Researcher: The target is very-long-chain (3R)-3-hydroxyacyl-CoA dehydratase from Dictyostelia, possibly just one domain of it: MVSIKNLYLVLYNVIQTIGWSIILFKLSIHLFETQSPVGVWEKVGALVSIFQYAAVLEIVHSVFGLVKTSAATTFIQVFSRVACVFLAQNVPTTQNHFFLSLMLMSWSITEVIRYSFYALSILKIDSYILGWLRYTTFIILYPTGVTGETGTIWTSLEFVKNTKFMTLTMPNSLNFAFDFHNILIFSLGFYVIGLPYLYTYMLGQRKKFIASHKKGSTTNIKKTN

The starting binder is a nanobody of 119 residues: EVQLVESGGGLVQPGGSLRLSCAASGFPFKYFYMSWVRQAPGKGLEWIGRIYQEGYTKYNPSLKSLVTISRDNSKNTLYLQMNSLRAEDTATYYCARVLTPYPDIFDIWGQGTTVTVSS

Where do they meet?

Modeller: All the structures and binding effects here are computed, and none is measured. Numbering runs sequentially along each chain, without an antibody scheme.

The binder's CDR1 lies against two neighbouring patches. Its P28, Y31 and F32 cover target T93, E158, F159, N162 and T163, while its Y33 rests on target P92 and hydrogen-bonds to Q95 and N96. In CDR2, R50 and K58 form salt bridges with target E42, Y52 hydrogen-bonds to that same glutamate, and Y52 and Y56 lean on target V38. In CDR3, Y102 lies against target W41 and E42.

Researcher: Would Y56S, T100Y and Y102A together be considered an affinity-maturing change to the binder?

Modeller: No, they are predicted to erode affinity severely. The mutant gives up the rings against target V38, W41 and E42, and adds a bulky one where T100 only grazes target Q89. It has no reliable placement on the target. Lost packing or crowding could be responsible, but no single replacement can be blamed. The starting design stays.

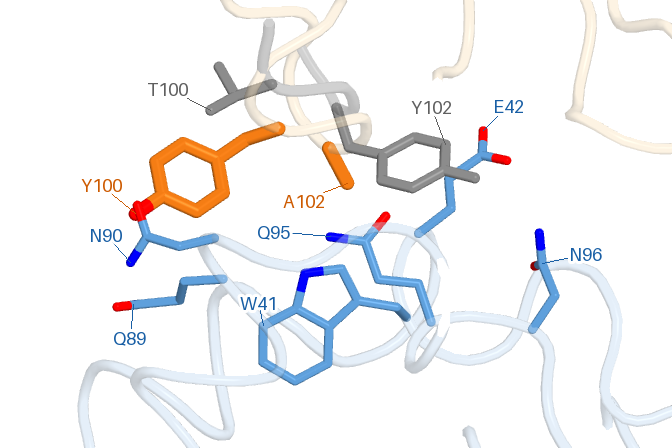
Binder Y102A and T100Y near target W41, E42 and Q89, with old side chains gray, new ones orange and target residues blue. Here and below, any dashes link polar atoms that lie close in one sampled model; some don't hold up in repeat predictions, and the text doesn't count them.

Researcher: Are K30R, Y31F and Y102R harmful or helpful to the complex?

Modeller: Helpful, by prediction. In CDR1, R30 forms a salt bridge with target E158, which the lysine only brushes. F31 stays against target T93, E158 and F159, although without the hydroxyl it loses the hydrogen bonds to E158 and N162. R102 keeps only a faint contact with target E42, and binder F32 leaves target T163. The salt bridge may outweigh these losses, but its share is not isolated. All three replacements carry forward in the best design so far.

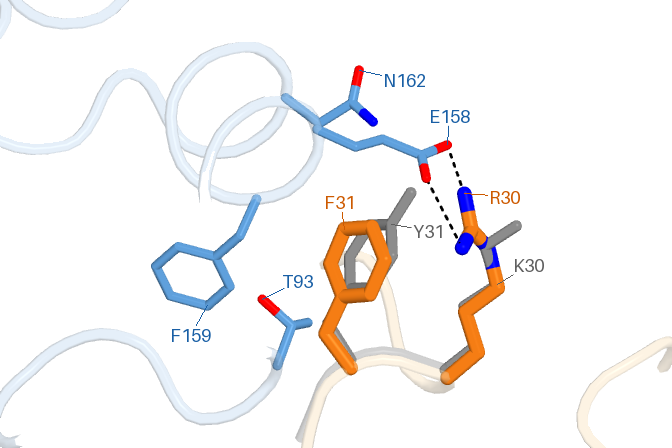
Binder Y31F and K30R beside target T93, E158, F159 and N162.

Researcher: If P28T, R50H and Y52K went in, would the complex be more or less stable?

Modeller: Far less stable in the prediction, with no dependable pose, so they are dropped. Binder P28 normally rests on target T163, while R50 and Y52 both grip target E42. Histidine is shorter than arginine and mostly uncharged, so the salt bridge probably goes, and lysine lacks the ring that covers target V38 and N96.

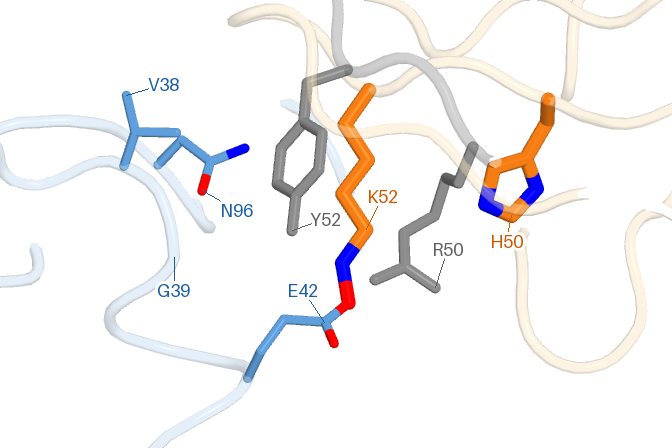
Binder Y52K and R50H with target V38, E42 and N96.

Researcher: Would F31Y, F32Y and Q53N mature affinity?

Modeller: No, expected affinity falls sharply, and none is kept. Both CDR1 rings against target F159 gain hydroxyls, and CDR2 residue 53, at the edge of target P92 and N96, gets shorter. No trustworthy pose emerges to show the cause. Since the starting design accommodates Y31, the other replacements or the combination seem likelier culprits.

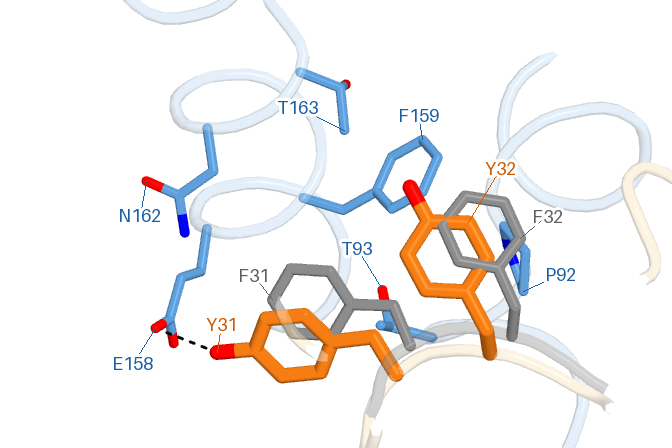
Binder F31Y and F32Y near target P92, T93, E158 and F159.

Researcher: Is P101L, in CDR3, harmful or helpful?

Modeller: Very harmful, as modelled. The proline only skims target Q95, yet with leucine the binder has no convincing placement. Contacts do not explain that. Proline restricts the backbone, so it may hold the loop in a useful shape. P101 stays.

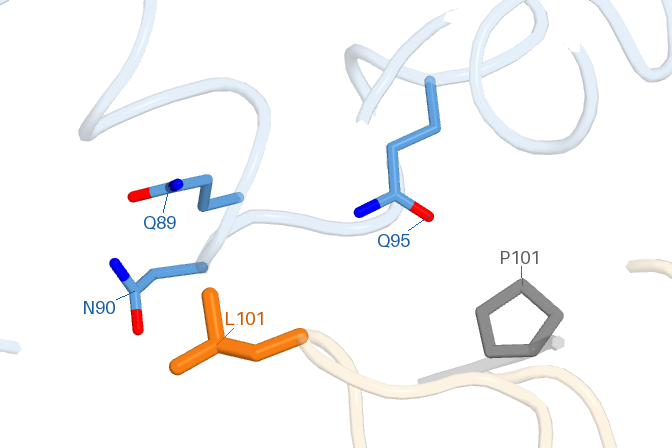
Binder P101L laid onto the earlier design's pose, near target Q89, N90 and Q95.

Researcher: With F31R in the binder, would the complex be more or less stable?

Modeller: Much less stable, the prediction says, and F31 is retained. Its ring lies against target T93, E158 and F159, whereas the arginine mutant finds no clear pose. A positive charge might seem to suit E158, but this spot appears to need aromatic packing more, and binder R30 already pairs with that glutamate.

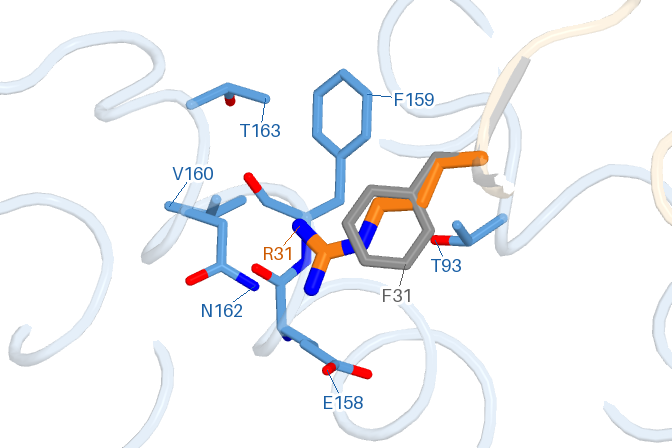
Binder F31R laid onto the earlier design's pose, beside target T93, E158 and F159.

Researcher: Does F32H count as affinity-maturing?

Modeller: No, it greatly erodes predicted affinity and is discarded. Binder F32 sits on target P92 and F159, both nonpolar, and with histidine the docking becomes uncertain. A smaller, more polar ring probably covers that surface poorly and costs more to take out of water.

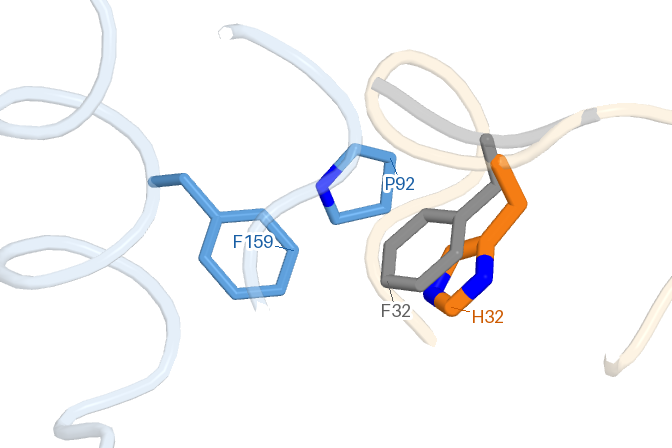
Binder F32H with target P92 and F159.

Researcher: Do R30N, F31V and Y33D harm or help the complex?

Modeller: They are predicted to harm it badly, leaving no credible pose. CDR1 loses the charge that pairs with target E158, the ring against target F159, and the tyrosine that bonds to target Q95 and N96. Any of these losses could matter. The best design so far is unchanged.

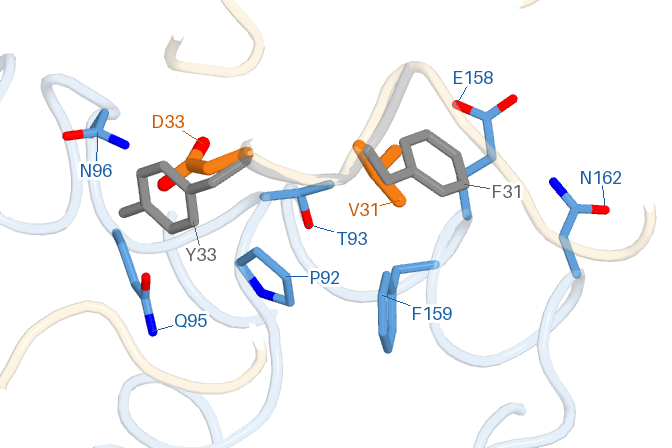
Binder F31V and Y33D laid onto the earlier design's pose, near target Q95, N96, E158 and F159.

Researcher: Would R50K make the complex more or less stable?

Modeller: About equally stable, as computed. Lysine preserves the salt bridge with target E42, suggesting that either long, positive side chain serves at this CDR2 position. Binder D104 also comes close to E42, a potentially unfavorable meeting of like charges. With no clear gain, R50 stays.

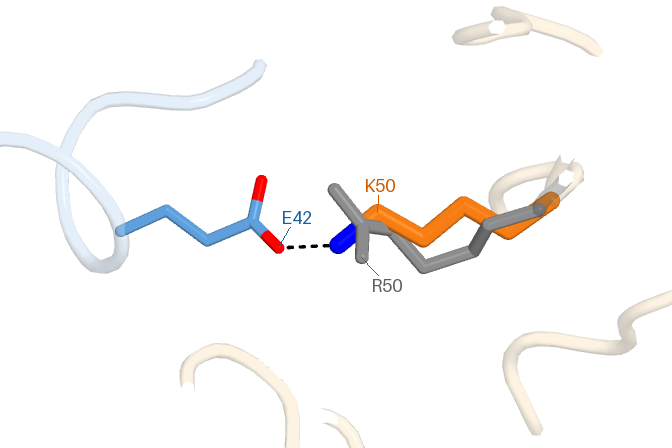
Binder R50K beside target E42.

Researcher: Would P103L be considered an affinity-maturing change?

Modeller: Yes, it is predicted to mature affinity, and it joins the best design so far. Neither proline nor leucine at this CDR3 position touches the target consistently, so direct contacts offer no explanation. Elsewhere, binder F31 gains packing against target N162. Perhaps releasing the proline's constraint lets the binder settle differently.

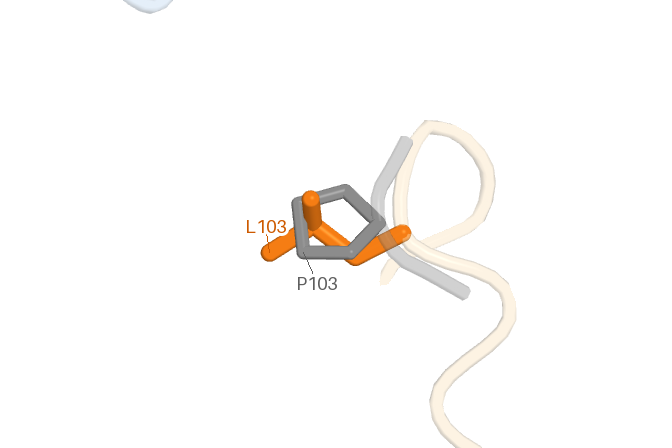
Binder P103L, with no target residue close enough to be drawn.

Researcher: Are P28F, Y33V and Q53D harmful or helpful?

Modeller: Strongly harmful in the prediction, so they are left out. A large ring replaces the proline on target T163, valine cannot make the tyrosine's hydrogen bonds to target Q95 and N96, and residue 53 becomes acidic near target P92, T93 and N96. The mutant cannot be placed with confidence, and these effects cannot be separated.

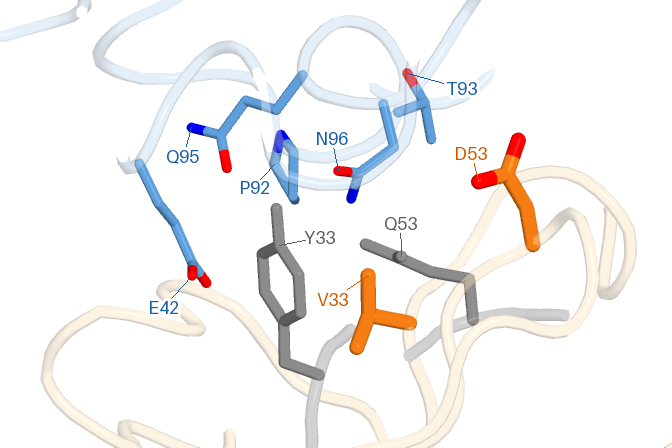
Binder Y33V and Q53D near target P92, T93, Q95 and N96.

Researcher: If P28T went in alone, would the complex be more or less stable?

Modeller: Predicted stability is about the same, and P28 stays. Threonine trades packing on target T163 for a hydrogen bond to target N162. Binder Q53 gains a hydrogen bond to target N96, while binder Y52 and P101 lose packing against target E42. This tolerance suggests that R50H, Y52K or both drive the loss in the earlier mutant containing P28T, although that one lacks L103.

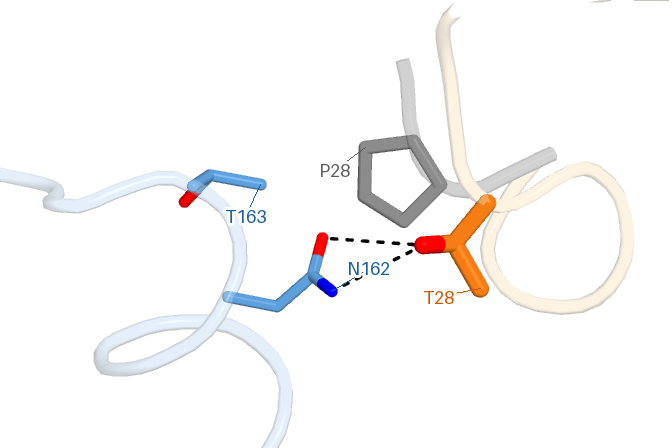
Binder P28T with target N162 and T163.

Researcher: Would R30K, F32Y and D104R mature affinity?

Modeller: No, modelled affinity stays flat, and they are not carried forward. K30 keeps the salt bridge with target E158, Y32 still lies on target F159, and CDR3 residue 104 makes no lasting contact with either charge. Both conservative CDR1 replacements look tolerable here, though opposing effects could cancel. That casts some suspicion on Q53N in the earlier mutant containing F32Y, without isolating it.

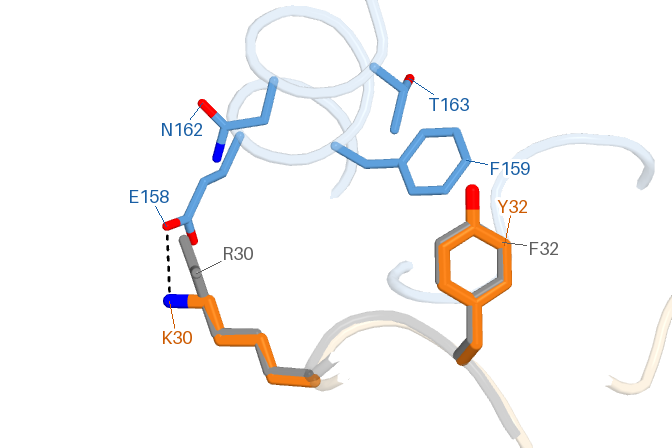
Binder F32Y and R30K beside target E158 and F159.

Researcher: Is P101N harmful or helpful to the complex?

Modeller: Very harmful, by prediction, so the proline remains. In the best design so far, P101 rests against target E42. Asparagine instead only brushes target Q89 and N90, and binder L103 comes against E42. That suggests a repositioned CDR3. With both leucine and asparagine faring badly, the likely requirement is proline's shape and rigidity.

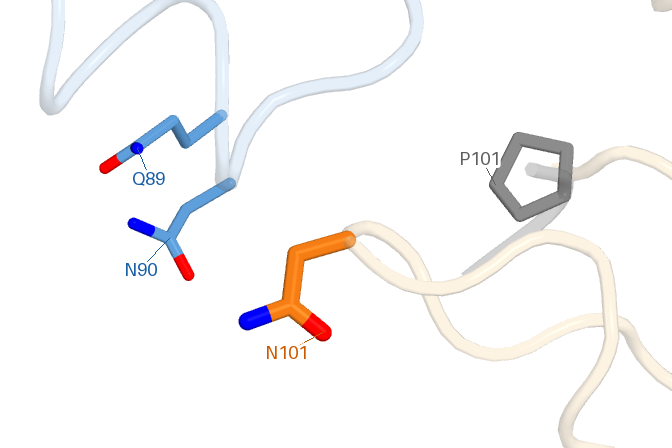
Binder P101N near target Q89 and N90, with the old binder laid onto the new pose.

Researcher: Would Y33H leave the complex more or less stable?

Modeller: More stable, as predicted, and it is kept. Histidine retains the packing on target P92 and the hydrogen bond to target Q95. It loses the bond to target N96, but binder E54 now supplies one. Binder F32 regains target T163, and binder Q53 settles against target T93 as F31 leaves it. The smaller ring may let CDR2 fit more closely.

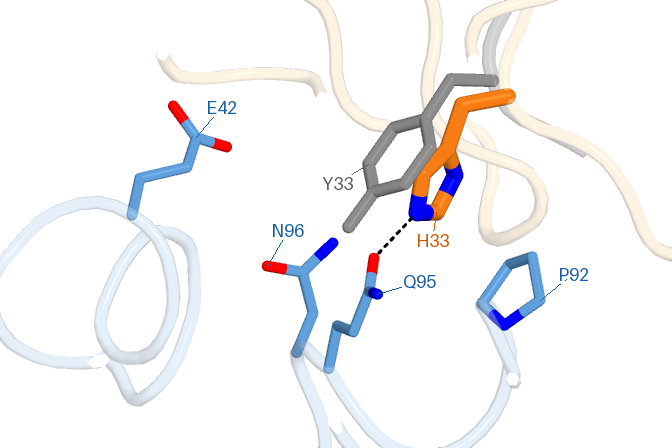
Binder Y33H with target P92, Q95 and N96.

Researcher: Which design is best overall?

Modeller: The one carrying K30R, Y31F, Y33H, Y102R and P103L. It is predicted to bind far better than the start, with a confidently modelled interface: EVQLVESGGGLVQPGGSLRLSCAASGFPFRFFHMSWVRQAPGKGLEWIGRIYQEGYTKYNPSLKSLVTISRDNSKNTLYLQMNSLRAEDTATYYCARVLTPRLDIFDIWGQGTTVTVSS

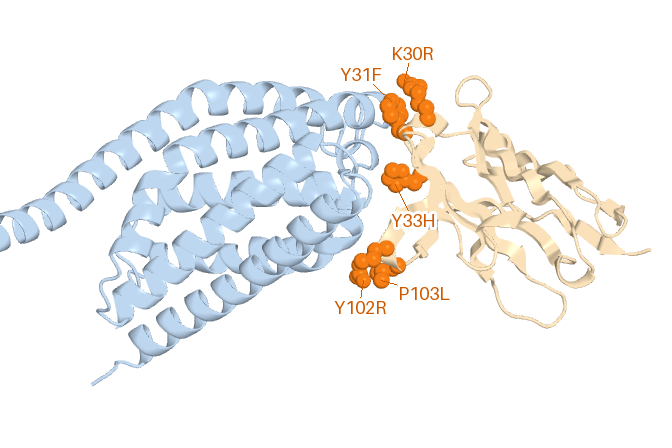
The whole final complex, with the target pale blue, the binder pale orange and side chains that differ from the start as orange spheres.

Researcher: What does this target want from a binder?

Modeller: The predictions favor positive side chains facing its glutamates: binder 30 at target E158, and binder 50 and 58 at target E42. They favor phenylalanine at binder 31 and 32 against target F159, with tyrosine tolerated in some settings. At binder 33, they prefer a compact, hydrogen-bonding histidine by target P92 and Q95. Binder Y52 and Y56 cover target V38, and binder Q53 and E54 meet target P92, T93 and N96, though none is tested alone. In CDR3, proline is favored at 101 and leucine over proline at 103.

The predictions argue against arginine at binder 31, histidine at 32, replacing P101, and combinations that strip several aromatic or charged contacts at once.